# Fitting a nanobody to a sigma-70 family factor

A leucine at the very end of the target chain offers a hydrophobic handhold, close to a helical surface bearing a glutamate and aromatic rings. The target is a sigma-70 family RNA polymerase sigma factor, possibly a single domain, and the binder is a nanobody. Every structure and binding outcome here is computed by a predictive model, not measured.

Target sequence: MIISDFTVPELNYFRENCNFVGLEIRVFDLRSQGVPLEEIAEILNMSVDGVKKISRKVNKKIIRVL

Starting nanobody: QVQLVESGGGLVQAGGSLRLSCAASGSTFRINYYGWYRQAPGKERELVAAIFTGSGYIYYADSVKGRFTISRDNAKNTVYLQMNSLKPEDTAVYYCAAKDFRTGVTYWGQGTQVTVSS

Structure prediction before any mutation:
């Protein structure tokens, strides 16, 4: 799933309906800008594996509102 | 404003194939999403496959990956689900849905029964 490929109406729907919390909000926003997970890990000062877990939760929340 | 009519369901032996169609009519110009869902007796409705018409993204549930293919014919305003290597676990009523993400409105078809015997 490449979140940066979604259109503005799709991204807005996900922001409004997915109930992103904590770091999920930041991970979703950075992925929507096309930032790779390794860079997100540097930006958030966390492990790449930690970002991957959050990113998988973001993907699941997106699927749940479809 | 939008009507969806599914067709192509039926009885098929395990290992067989079916192609479902979802014909969309009405004010379809705002629709950015078509999804195929299924519901077996006693189970919740689940998303099987989806196509986002704006981004072009395609989603498949893990249970159908490699066996099912979603496609769309813009000229006919029709979405298809090609179902190959069918299993008894695929037995369900299959529903087509269309979504306008700007308003959050979802339109549903009435469903088509798929029964896989073996």
């Amino acid at each position: 799933m490449i979140i940066s490929d979604f259109t503005v109406p799709e991204l807005n729907y996900f922001r409004e309906n997915c109930n992103f919390v904590g770091l999920e909000i930041r991970v979703f926003d950075l992925r929507s800008q096309g930032v790779p997970l390794e860079e997100i890990a540097e930006i958030l000062n966390m492990s790449v594996d930690g970002v991957k877990k959050i990113s998988r939760k973001v993907n699941k929340k997106i699927i749940r509102v479809l | 404003q939008v009507q969806l009519v599914e067709s192509g369901g039926g009885l098929v032996q395990a290992g067989g194939s079916l192609r479902l169609s979802c014909a969309a009519s009405g004010s379809t110009f705002r629709i950015n999403y078509y999804g195929w869902y299924r519901q077996a007796p006693g189970k919740e409705r689940e998303l099987v496959a989806a196509i986002f018409t704006g981004s072009g993204y395609i989603y498949y549930a893990d249970s159908v990956k490699g066996r099912f293919t979603i496609s769309r014919d813009n000229a006919k305003n029709t979405v298809y689900l090609q179902m190959n290597s069918l299993k008894p676990e695929d037995t369900a009523v299959y529903y087509c849905a269309a979504k306008d993400f700007r308003t959050g409105v979802t339109y549903w078809g009435q469903g088509t029964q798929v029964t896989v015997s073996s």

Numbering is sequential along each chain, not by an antibody scheme. All substitutions are in the binder, and each mutant is compared with the parent sequence, the best design so far.

## 1. N32→S

Q: What does N32→S in CDR1 do?

A: The calculation rates it about level with the parent sequence, which stays. Serine, like asparagine, only grazes target E10. The backbones of binder G54 and S55 gain hydrogen bonds to E10, while binder R102 leaves target P9.

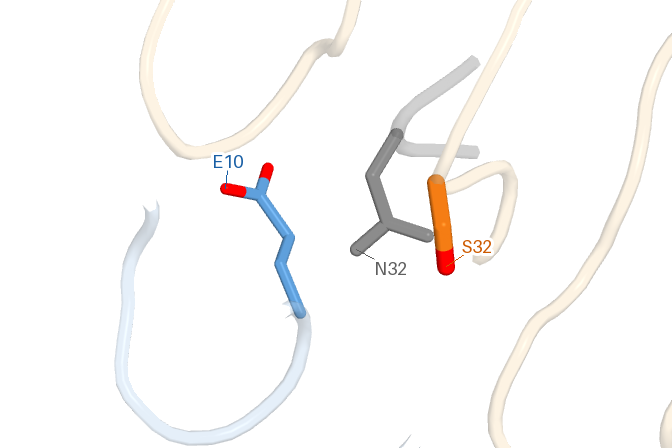
N32→S beside target E10, with the old side chain gray, the new one orange and the target blue. Each close-up shows one of several predicted models, with close polar atoms joined by dashes; the description keeps to bonds found in a majority of the models.

## 2. F52→G and G54→A

Q: How do F52→G and G54→A in CDR2 fare?

A: The mutant underperforms in silico. Binder F52 nestles against target F6, E10, F14 and L66, and glycine keeps none of these contacts. Binder A54 merely brushes target T7. Losing the ring is the likely cost, though the substitutions are not tested separately.

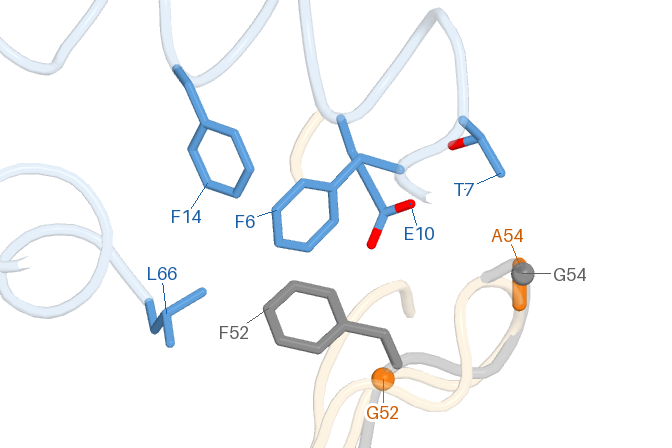
F52→G and G54→A with target F6, T7, E10, F14 and L66.

## 3. T103→K and G104→P

Q: What follows from T103→K and G104→P in CDR3?

A: The pair is favored by the calculation and carried forward. Neither new residue holds a lasting target contact. The backbones of binder G54 and S55 gain hydrogen bonds to target E10, while binder F101 leaves target L66 and binder R102 leaves target P9. The same bonds bring no gain in mutant 1, so contacts explain little; proline may stiffen the loop.

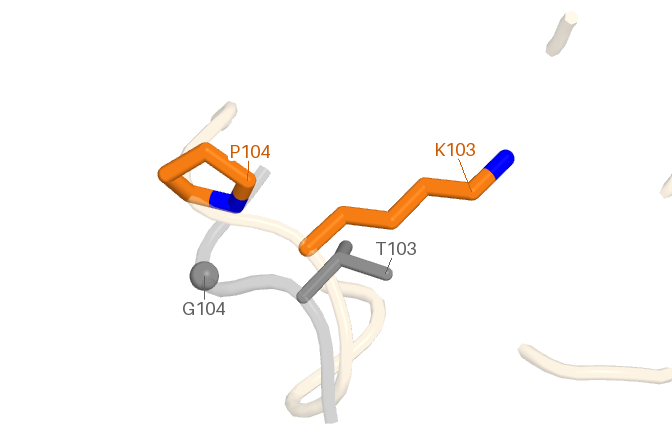
T103→K and G104→P, with the old binder laid onto the new pose.

## 4. S55→G and Y59→L

Q: How does CDR2 respond to S55→G with Y59→L?

A: This mutant is disfavored by the calculation. Binder position 55 loses its hydrogen bonds to target E10 and its contact with target F6, and binder G54 also lets go of E10. Binder L59 meets target M1, whereas the tyrosine met target I63. New contacts elsewhere, including binder Y57 with target I2, apparently do not compensate.

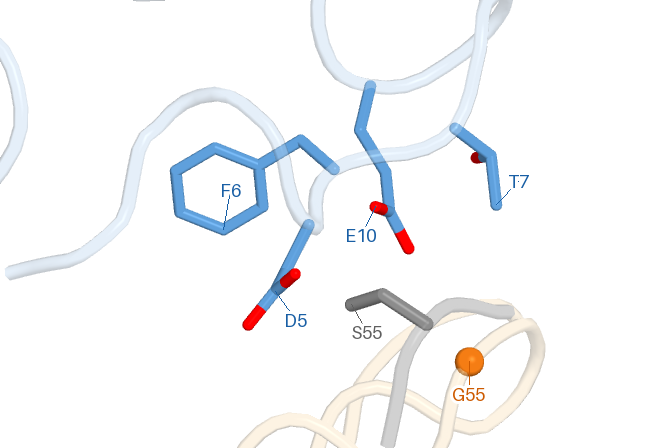
S55→G with target D5, F6, T7 and E10.

## 5. K99→S and F101→R

Q: What happens with K99→S and F101→R in CDR3?

A: The mutant underperforms badly in silico and cannot be placed reliably on the target. In the parent sequence, binder K99 lies against target L66, and binder F101 against target E10 and Y13. Shortening one side chain and swapping the other's ring for a charge probably removes useful nonpolar surface.

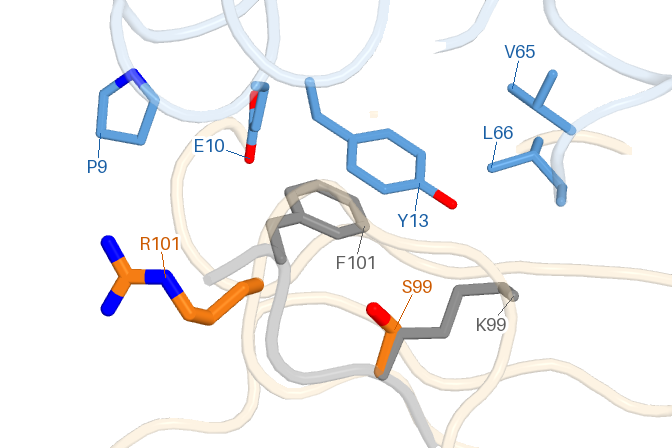
K99→S and F101→R laid onto the earlier pose, near target P9, E10, Y13 and L66.

## 6. K99→I and R102→S

Q: What happens with K99→I and R102→S in CDR3?

A: The mutant outperforms the parent sequence in silico and replaces it. Isoleucine keeps the contact with target L66, plausibly suiting leucine better than lysine does, while neither residue at binder position 102 steadily engages the target. Binder Y57 gains a hydrogen bond to the target I2 backbone and binder P104 meets target Y13, although binder L47 leaves L66. Either substitution could be responsible.

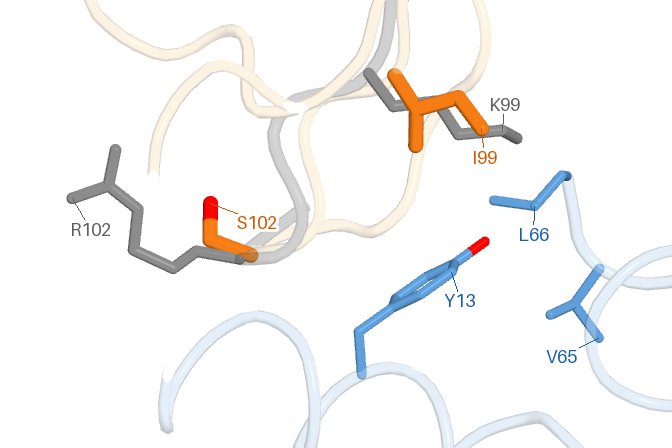
K99→I and R102→S with target Y13, V65 and L66.

## 7. G54→N and F101→L

Q: How do G54→N in CDR2 and F101→L in CDR3 fare?

A: The calculation strongly disfavors them and finds no dependable binding arrangement. In the parent sequence, the binder G54 backbone hydrogen-bonds to target E10, and binder F101 rests on target E10 and Y13. Asparagine may distort a turn suited to glycine, or leucine may be a poor stand-in for a flat ring.

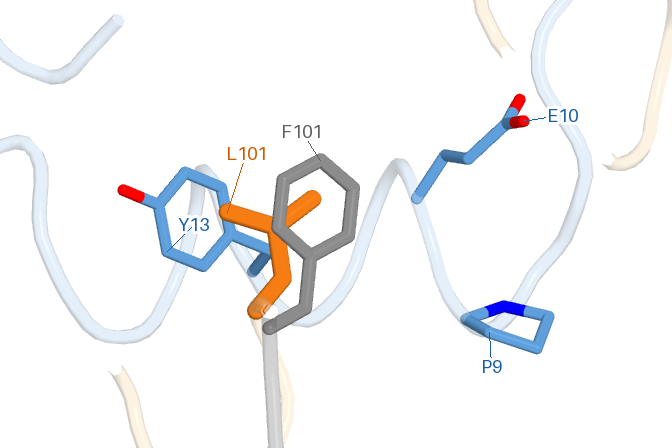
F101→L laid onto the earlier pose, near target P9, E10 and Y13.

## 8. Y33→D and Y57→N

Q: What is the effect of Y33→D in CDR1 with Y57→N in CDR2?

A: In silico, the mutant underperforms by a wide margin, and its placement is uncertain. Binder Y33 normally covers target L66, while binder Y57 lies along target M1, I2 and F6. Small polar side chains are probably ill matched to these hydrophobic partners.

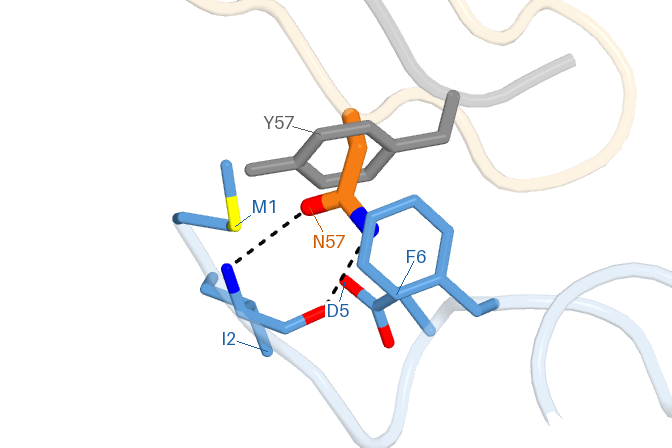
Y57→N with target M1, I2, D5 and F6.

## 9. Y57→F and I99→W

Q: What comes of Y57→F in CDR2 with I99→W in CDR3?

A: The pair is heavily disfavored, with no trustworthy modelled complex. Phenylalanine lacks the hydroxyl that likely links binder Y57 to the target I2 backbone. Tryptophan may also be too bulky for the space that binder I99 occupies beside target L66.

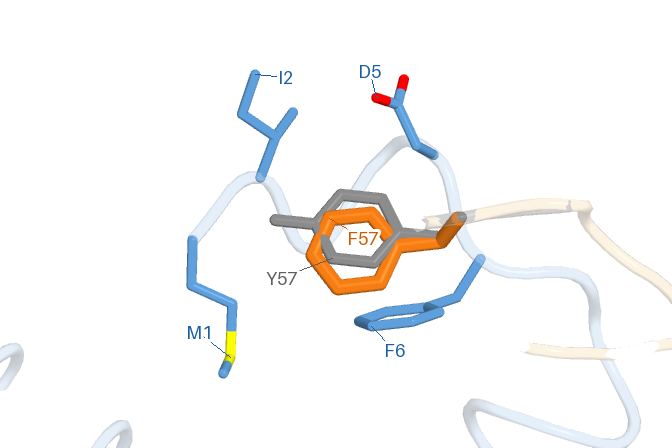
Y57→F laid onto the earlier pose, near target M1, I2, D5 and F6.

## 10. N32→S

Q: What does N32→S in CDR1 do in the current parent sequence?

A: It is favored by the calculation and kept. Serine hydrogen-bonds to target E10, where asparagine has no stable contact. Binder F101 adds target P9 and L66, binder S55 shifts from target F6 to D5, and the CDR2 backbone bonds to E10 disappear. Since this substitution is neutral in mutant 1, its value appears to depend on the intervening CDR3 changes.

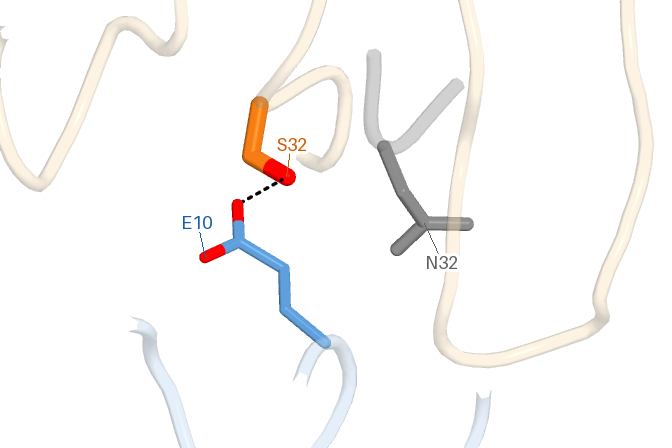
N32→S beside target E10.

## 11. S102→P

Q: How does CDR3 respond to S102→P?

A: The mutant underperforms sharply in silico. Binder S102 now sits against target P9, and proline loses that contact. This seems a small loss for so large a drop, so proline's restricted backbone may also misshape the loop.

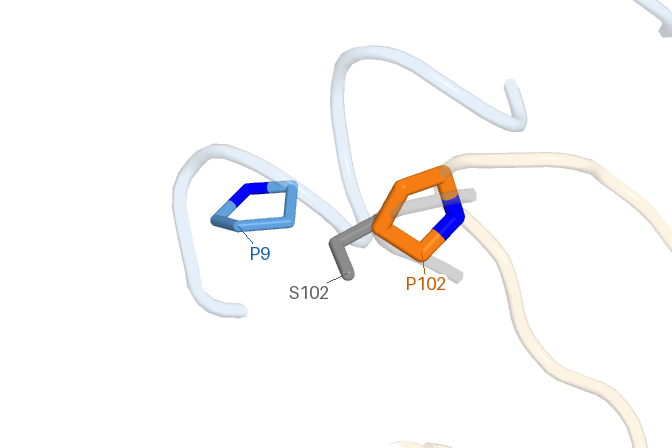
S102→P beside target P9.

## 12. Y33→F and F101→W

Q: What follows from Y33→F in CDR1 and F101→W in CDR3?

A: Together they are strongly disfavored, and the calculation settles on no reliable pose. Binder Y33 contacts target L66, and binder F101 fits among target P9, E10, Y13 and L66. Keeping both aromatic is not enough: the larger indole may crowd the site, or the missing hydroxyl may matter.

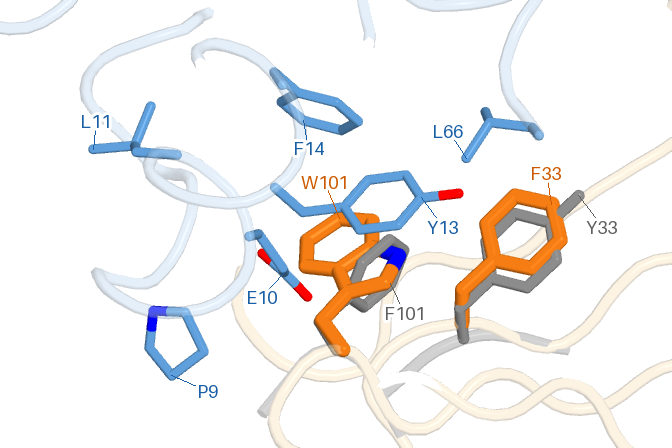
Y33→F and F101→W laid onto the earlier pose, near target P9, E10, Y13, F14 and L66.

## 13. Y57→L and S102→M

Q: How do Y57→L in CDR2 and S102→M in CDR3 fare?

A: They underperform in silico. Leucine reaches target I2 but gives up the tyrosine's contacts with target M1 and F6, while methionine retains target P9. Binder L47 and I99 gain contacts with target I63 and L66, respectively, but the lost aromatic packing may outweigh these.

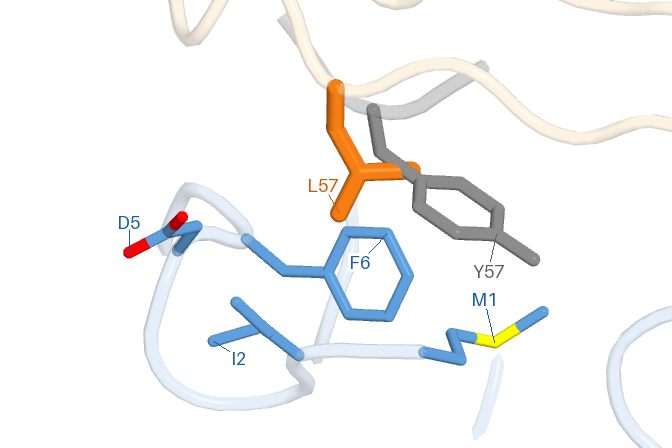
Y57→L with target M1, I2, D5 and F6.

## 14. F52→Y and I99→W

Q: What comes of F52→Y in CDR2 with I99→W in CDR3?

A: The calculation disfavors this mutant severely and cannot dock it convincingly. An added hydroxyl may fit poorly where binder F52 meets target F6, E10, F14 and L66. However, tryptophan replaces an isoleucine that only skims L66, and it also appears in mutant 9, so it could account for the drop.

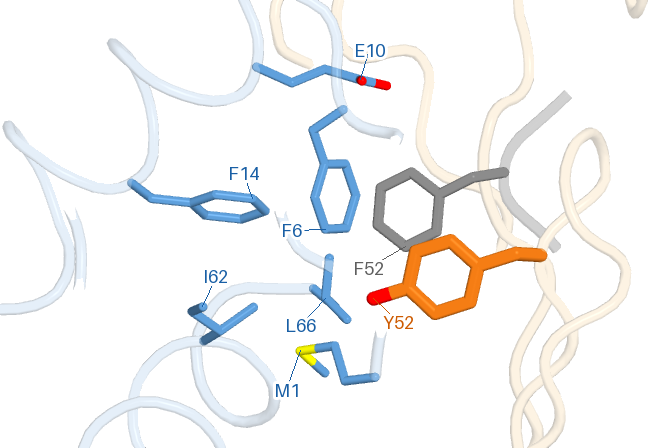
F52→Y among target F6, E10, F14 and L66.

## 15. S32→Y and Y57→N

Q: What is the effect of S32→Y in CDR1 with Y57→N in CDR2?

A: The mutant greatly underperforms in silico. Binder position 32 trades its hydrogen bond to target E10 for contact with target P9. Binder N57 keeps target F6 and bonds to the target I2 backbone, but loses target M1. Binder S102 also leaves P9. The new contacts seem poor replacements for the old.

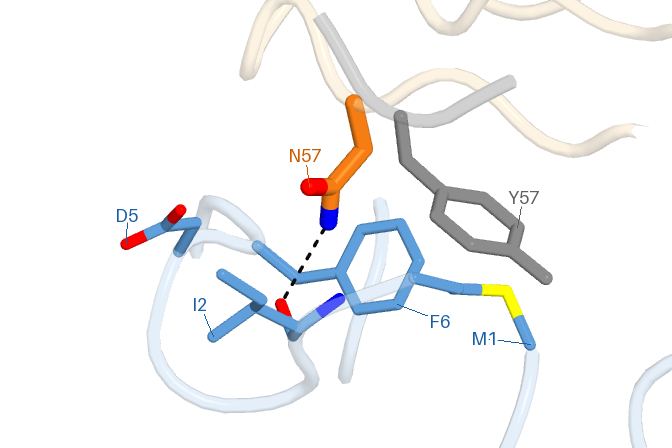
Y57→N with target M1, I2, D5 and F6.

## 16. D100→S and P104→D

Q: What happens with D100→S and P104→D in CDR3?

A: The pair is strongly disfavored by the calculation. Binder position 100 has no lasting target contact either way, and aspartate at 104 loses proline's contact with target Y13. Binder S32 releases target E10, which bonds to binder S55 instead. Either substitution may alter the loop's shape and shift the interface.

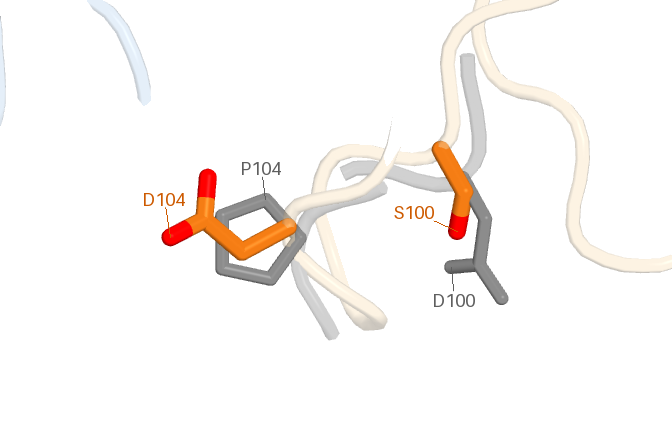
D100→S and P104→D, with the old binder laid onto the new pose.

## What this target wants

Mutant 10 is the best design overall and far outperforms the starting nanobody in silico. It carries N32→S, K99→I, R102→S, T103→K and G104→P.

Final sequence: QVQLVESGGGLVQAGGSLRLSCAASGSTFRISYYGWYRQAPGKERELVAAIFTGSGYIYYADSVKGRFTISRDNAKNTVYLQMNSLKPEDTAVYYCAAIDFSKPVTYWGQGTQVTVSS

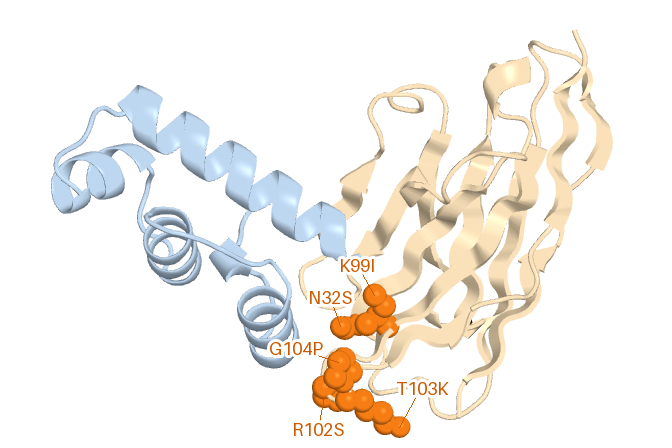
The final complex, with the target pale blue, the binder pale orange and side chains that differ from the start as orange spheres.

The predictions favor an aromatic core in this confidently modelled interface. Binder F52 meets target F6, E10, F14 and L66, and binder F101 meets target P9, E10, Y13 and L66. Binder tyrosines surround them: Y33 and framework Y37 at target L66, Y57 at target M1 and F6, and Y59 at target I63.

Around that core, they favor small binder side chains, with S32 hydrogen-bonding to target E10, S55 beside target D5 and S102 against target P9. The preferred CDR3 also has isoleucine at 99 and proline at 104, the latter against target Y13, though neither is tested alone.

The predictions argue against proline at binder position 102. With less certainty, because these substitutions come in pairs, they also discourage replacing the rings at 33, 52, 57 and 101, even with other aromatics, and introducing tyrosine at 32, tryptophan at 99 or aspartate at 104.